Designing a minibinder for a transglycosylase SLT domain

The target is a transglycosylase SLT domain-containing protein from Candidatus Sungbacteria.

Target sequence: MDVKEFAERTAREAGLRPDLIQNLIRCESEWKLDAKGDNGASYGILQFKAPTFALFSKKYGLEDLEIENPYHQIELASLMIRDGYIIHWKNCGKKLGLIK

Starting binder sequence: MKRKRKKMSKKDFAEFAAFVLEAIIADYKKGKASIQELLSIYRALVGDDKLFNEFLKKYNVDFDSDERDEKAVNEAEKILDKEEKELKKQ

This is the structural model for those sequences.
Amino acid sequence: MDVKEFAERTAREAGLRPDLIQNLIRCESEWKLDAKGDNGASYGILQFKAPTFALFSKKYGLEDLEIENPYHQIELASLMIRDGYIIHWKNCGKKLGLIK
Amino acid sequence: MKRKRKKMSKKDFAEFAAFVLEAIIADYKKGKASIQELLSIYRALVGDDKLFNEFLKKYNVDFDSDERDEKAVNEAEKILDKEEKELKKQ
């Protein structure tokens, strides 16, 4: 499944606006699968930090997720955003009107 | 799409939580993470928004503000470092 299509479907399944995750991805990485930010502290299509990714993966019982996998980043982000953890994308969230 | 889920004991989660707190606190001290990210990690670990809000009130921390009292931020950091050490005792 195409990554853009997966982001839309995953947002729908989490009860989010269908384009929410796509818009975040465009803002965070421009869809670059191996993007690095914050002097190497943030990685991938949704710019996760490794400790954050590890914590939320465990919290949701998804211990097989890999930060290098863009589909896993999309899945995890959808659950985080659903549950009120959008602050982990503060800059793009503000630009997109998702955070005040 | 549903992913498989695993149960984790309270002890195993506490050990993992201490590791995560140590890592994100280190990132915060290096300027690689914001205080909001650090506090959000702690909120996720506590798992109870009432307890998290009581923490914010007790230490006069404004979770939603980009601008805040540096003294209040420093106190929150000290407490989070203390919480991490308590988790390591388990």

All structures and binding changes described here are a computational model's predictions, not experimental observations.

Binder E37, in helix 2, packs against target K49 and forms a salt bridge with it. Does the E37Q candidate lose affinity relative to the reference, the best design so far? Yes, the predicted loss is large. The model cannot place this candidate with confidence. Glutamine is similar in size but neutral, so the negative charge probably matters. The starting design remains the reference.

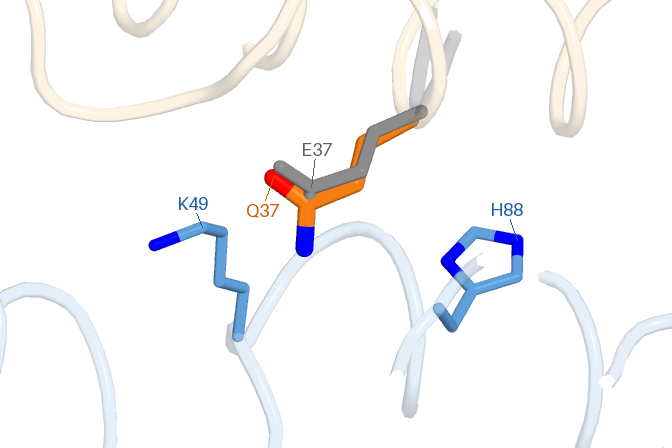
E37Q near target K49 and H88, with the old side chain gray, the new one orange and target residues blue. Throughout, dashed lines are the polar contacts of just the one model drawn; some don't hold up in repeat predictions, and the text doesn't count them.

Binder K4, in the N-terminal loop, grazes target G61 and L62, while binder R43 in helix 2 hydrogen-bonds to the backbone of target G84 and rests on Y85. Do K4Q and R43G together help or hurt? They hurt predicted binding and are dropped. No reliable pose emerges. Glycine removes the arginine's contacts and can loosen a helix, but the two edits cannot be judged separately.

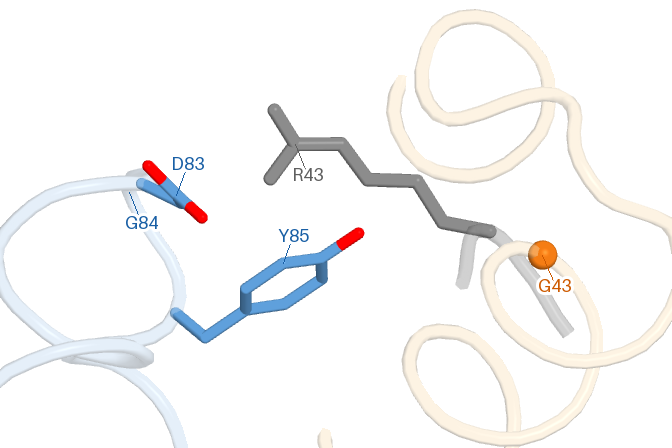
R43G with target D83, G84 and Y85.

Binder K6, in the same loop, makes a salt bridge with target E63. Would swapping the reference for the K6H candidate improve our hit? No, it is predicted to be a lateral change, so the reference stays. H6 instead forms a backbone-to-backbone hydrogen bond with target G61. Elsewhere, binder F13 meets target L55, and binder D66 loses its salt bridge to target K94. The pairing with E63 appears dispensable.

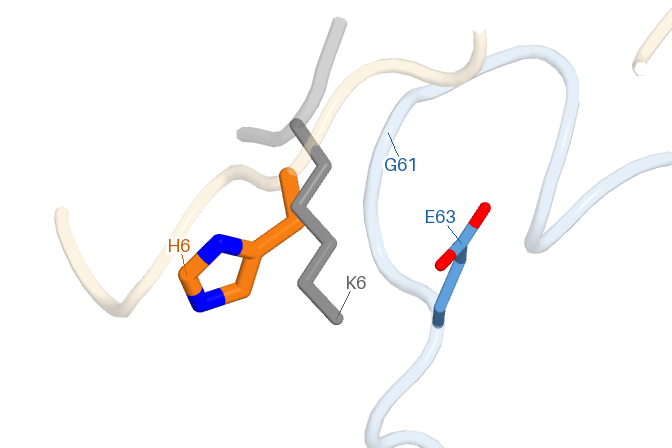
K6H with target G61 and E63.

Binder F16, in helix 1, lies against target A54, L55 and K58. How does F16Y, combined with K4I at the edge of the interface, change binding? It erodes predicted binding, and neither edit is kept. Y16 retains A54 and K58 but loses L55, I4 has no stable contact, and binder K6 parts from target E63. A hydroxyl may suit this hydrophobic patch poorly, though K4I could contribute.

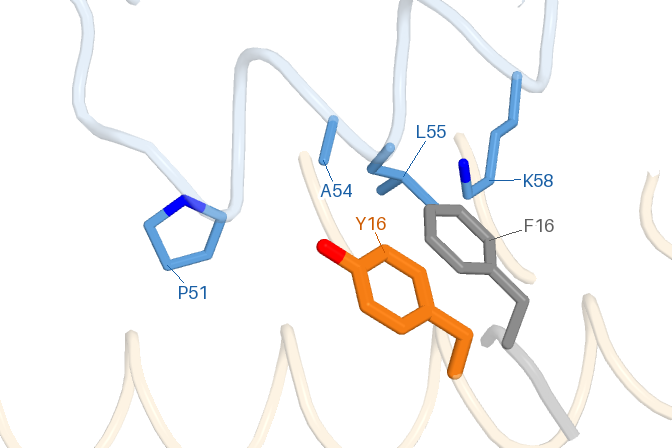
F16Y with target P51, A54, L55 and K58.

Binder F13, also in helix 1, has no lasting contact with the target in the reference. Does the F13L candidate retain less affinity? Yes, it is computed to retain less and is set aside. L13 makes no stable contact either, while salt bridges from binder R3 to target E75 and binder K6 to target E63 disappear. The ring may support the binder's shape, an effect that direct contacts would not reveal.

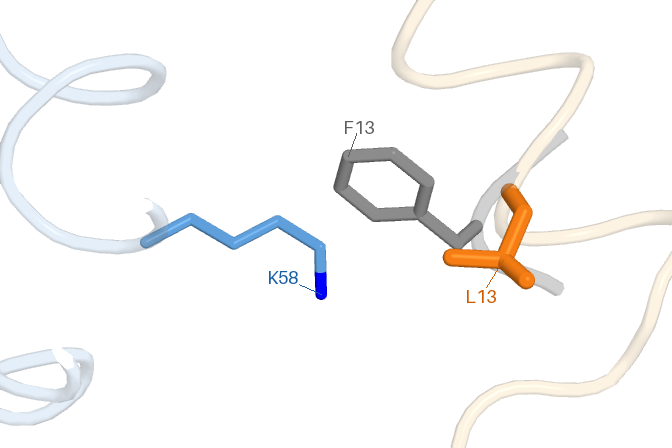
F13L near target K58, with the old binder laid onto the new pose.

Binder S40, in helix 2, sits against target H88 and hydrogen-bonds to it. Does the S40Q candidate lose affinity? Yes, predicted affinity falls sharply, and serine stays. The model finds no dependable binding arrangement. Glutamine can also form hydrogen bonds, but it is probably too long for a site where serine already reaches its partner.

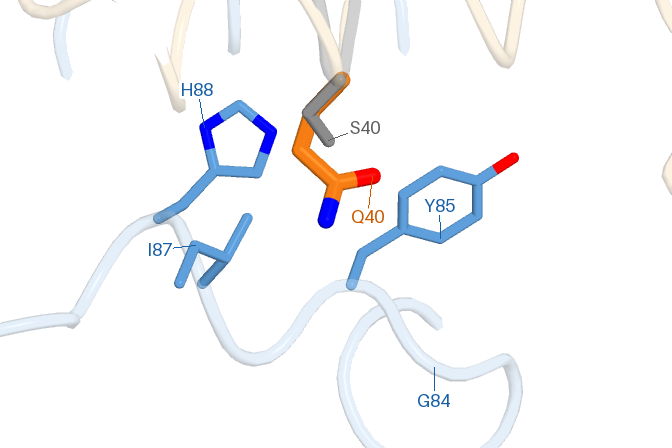
S40Q with target G84, Y85, I87 and H88.

Binder R3 lies on target L62 and L65 and forms salt bridges with D64 and E75. Binder I41, in helix 2, touches target T52, L55 and H88. Do R3K and I41V help or hurt? Neither, by prediction, so the reference is unchanged. K3 has no steady partner, V41 keeps only L55, and binder K6 loses its bridge to target E63. Tolerance of these losses suggests that the loop's salt bridges add little, and that position 41 can be somewhat smaller.

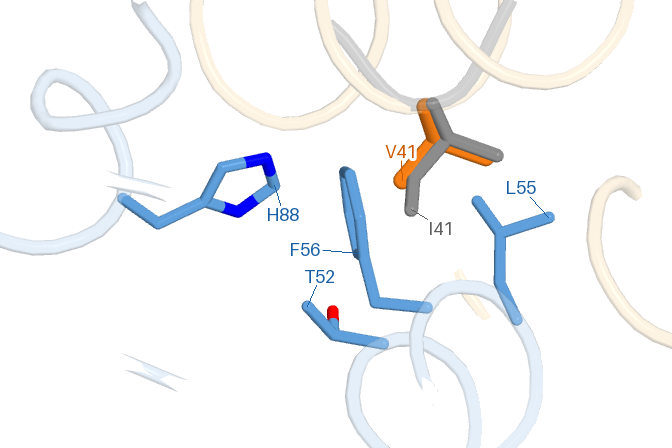
I41V with target T52, L55, F56 and H88.

Binder L45, in helix 2, packs against target L55. Would swapping the reference for the L45G candidate improve our hit? Yes, the predicted improvement is large, and this candidate becomes the reference. G45 has no stable target contact, but binder F13 now lies against target L55, K58 and K59. Binder K6, K32 and A33 give up contacts with target E63, A41 and K49, respectively. Removing the leucine plausibly lets the aromatic ring settle onto the target, which would outweigh glycine's usual cost in a helix.

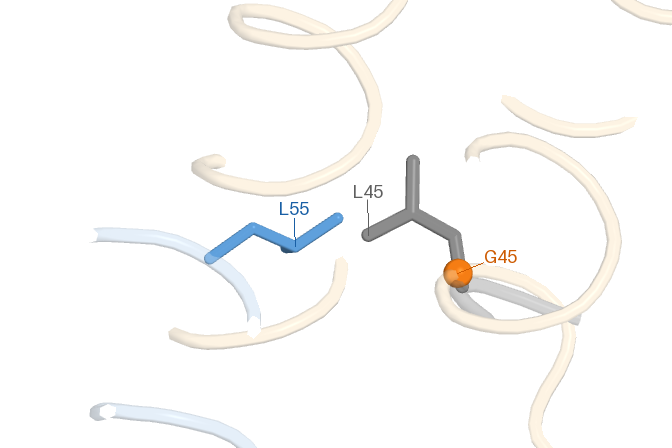
L45G with target L55.

In this reference, binder E37 pairs with target K49, and binder R43 hydrogen-bonds to the backbone of target D83 and G84 while resting on Y85. How do E37D and R43K together change binding? They severely erode predicted binding and are discarded. The pose becomes uncertain. Both edits preserve charge, so reach and geometry probably count too: aspartate is shorter, and lysine lacks arginine's broad hydrogen-bonding group. Either or both could be responsible.

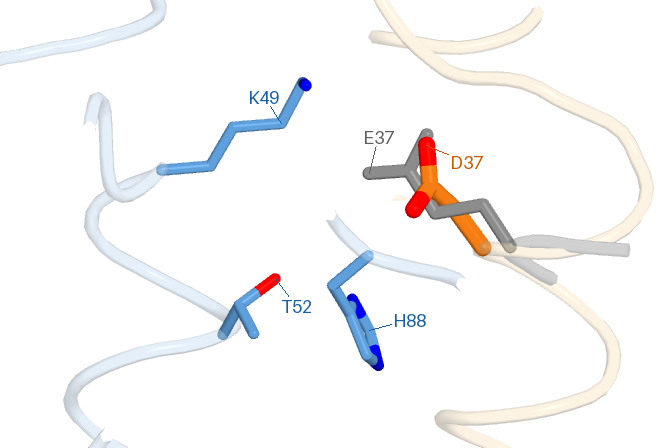
E37D with target K49, T52 and H88.

Binder S40 still hydrogen-bonds to target H88. Does the S40T candidate retain less affinity than the reference? Yes, it is expected to retain less, so serine stays. T40 touches target F56 instead of H88. Binder I41 also loses H88, binder F13 loses target K58, and binder Q36 trades its hydrogen bond to target K90 for simple packing. Binder K32 and A33 regain their earlier contacts without making up the loss. As with glutamine, extra bulk seems to disturb a tight site.

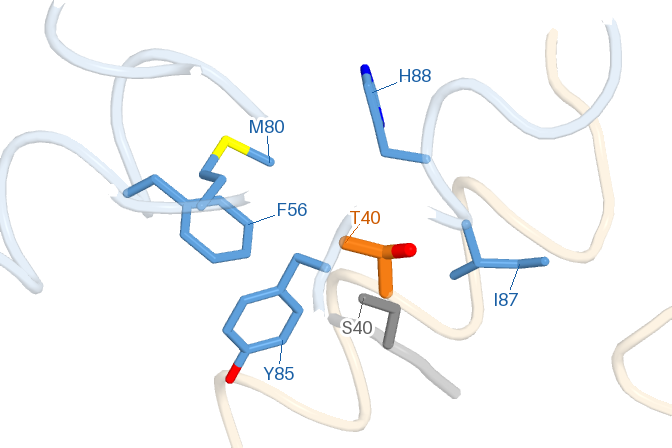
S40T with target F56, M80, Y85, I87 and H88.

Binder Q36, in helix 2, rests on target I87 and hydrogen-bonds to K90, while binder R43 holds the target backbone at D83 and G84. Does a candidate with Q36N and R43K lose affinity? Yes, it loses a great deal in the model and is not kept. The pose shifts, N36 keeps only I87, and K43 merely brushes target Y85. Binder F63 leaves target I87 and binder D66 leaves target K90, while binder I24 finds target P51. Shorter side chains may hold this region less well, but the pair does not reveal each edit's share.

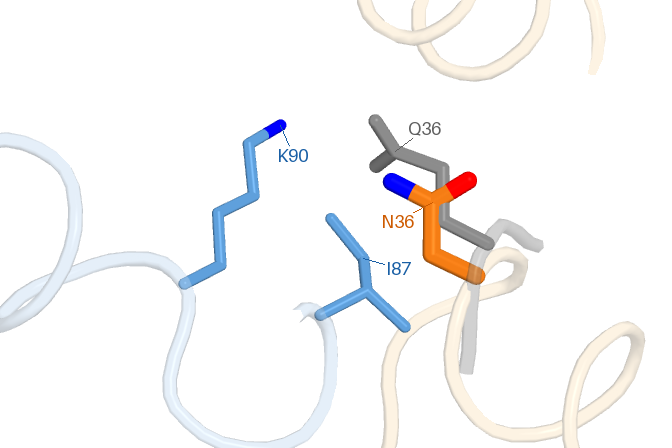
Q36N with target I87 and K90.

Binder R5 only skims target Y60, G61 and L62, and binder F63, in a later loop, packs against target I87. Do R5E and F63W help or hurt? They hurt predicted binding considerably, and the reference stands. E5 has no stable contact, W63 still touches I87, and binder R43 loses its hydrogen bond to target D83. A negative charge near the target's acidic loop or an oversized ring could be at fault, but the contacts do not settle it.

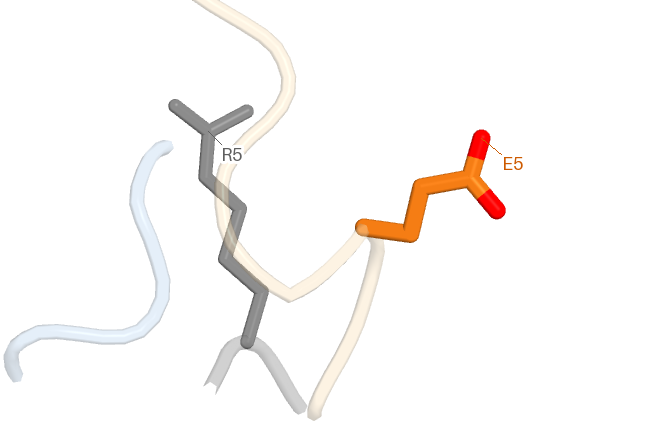
R5E with the old binder laid onto the new pose and no target residue close enough to be drawn.

Binder A44, in helix 2, nestles against target F56 and Y85. Would swapping the reference for the A44W candidate improve our hit? No, it is a major predicted setback, and alanine stays. The model cannot settle on a trustworthy pose. A space that suits a methyl group between aromatic residues probably has no room for tryptophan.

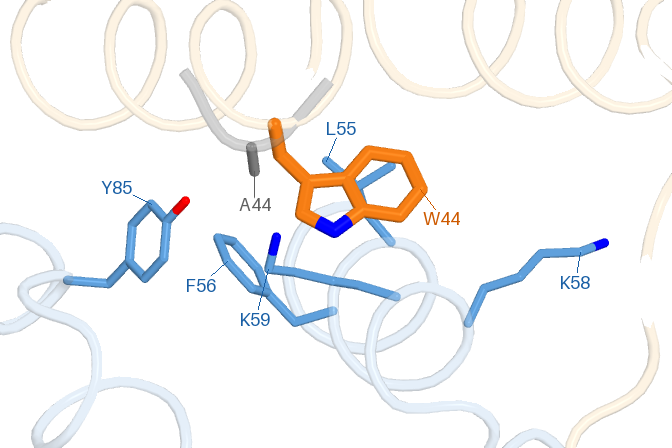
A44W with target L55, F56, K58, K59 and Y85.

Binder M1 touches target E13, and binder F16 covers target A54, L55 and K58. How do M1V and F16V change binding? They weaken predicted binding and are left behind. V1 only grazes target E13 and E75, and V16 keeps just K58. Both replacements for F16 lose L55, which suggests that phenylalanine fits this patch best, though each came with another edit.

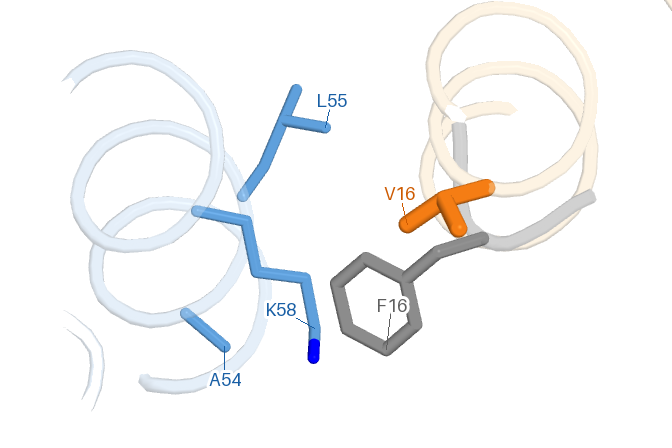
F16V with target A54, L55 and K58.

Binder Q36 contacts target I87 and hydrogen-bonds to K90. Does a candidate with Q36N alone retain less affinity than the reference? Yes, far less by prediction, so glutamine stays. Yet N36 keeps both partners and the hydrogen bond, while binder I24 and K32 gain contacts with target P51 and A41. The contacts do not explain the loss, although asparagine's poorer fit in helices might. This edit is costly enough that its earlier pairing with R43K says little about the lysine.

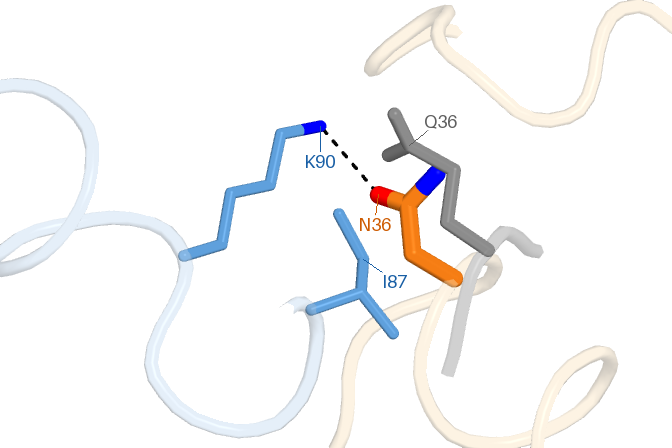
Q36N with target I87 and K90.

Binder A26, in helix 1, and binder E83, in helix 4, have no steady contact with the target. Does a candidate with A26K and E83K lose affinity? No, it gains predicted affinity and becomes the reference. Neither lysine makes a stable target contact, so the cause is unclear. The more positive charge or a change within the binder's own fold could contribute, and neither edit can be credited alone.

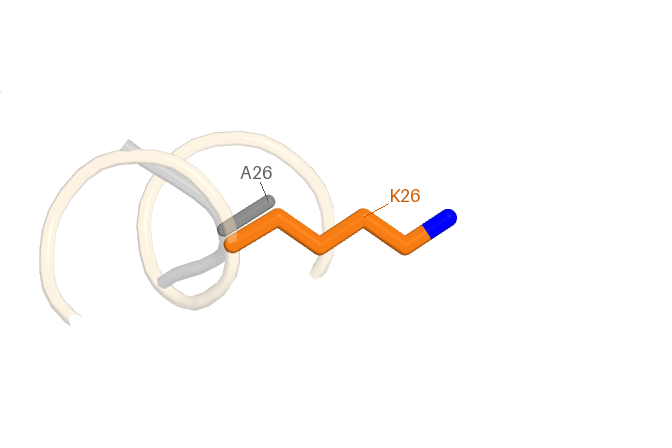
A26K, with no target residue close enough to be drawn.

The best design overall carries A26K, L45G and E83K. It is predicted to bind far better than the starting design, with a confidently modelled interface.

Final binder sequence: MKRKRKKMSKKDFAEFAAFVLEAIIKDYKKGKASIQELLSIYRAGVGDDKLFNEFLKKYNVDFDSDERDEKAVNEAEKILDKKEKELKKQ

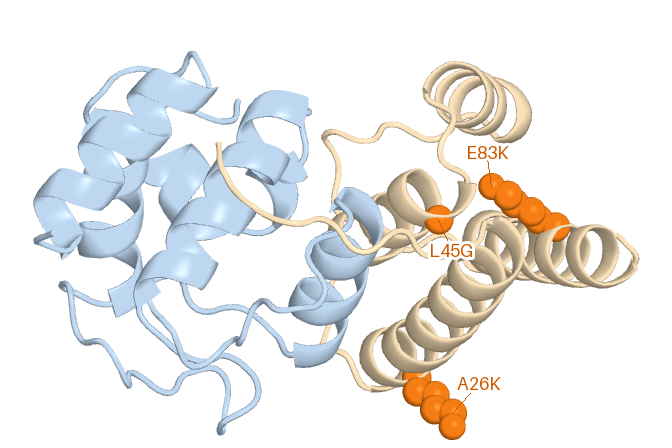
The final complex, with the target pale blue, the binder pale orange and side chains that differ from the start shown as orange spheres.

The predictions favor a binder whose helix 2 fits this target closely. That means glutamine at binder position 36 against target I87 and K90, glutamate at 37 for target K49, serine at 40 for target H88, and alanine at 44 against target F56 and Y85. Arginine at 43, reaching the backbone of target D83 and G84, looks worth keeping, though it was never edited alone. The target surface around L55 and K58 favors hydrophobic cover from binder F13, F16, V20 and I41, with glycine at 45 apparently making room. Lysines at binder positions 26 and 83 are favored as a pair, while the N-terminal salt bridges seem less important. The changes to avoid are added bulk at binder positions 40 and 44, loss of charge at 37, a shorter side chain at 36, and probably replacement of the phenylalanines at 13 and 16.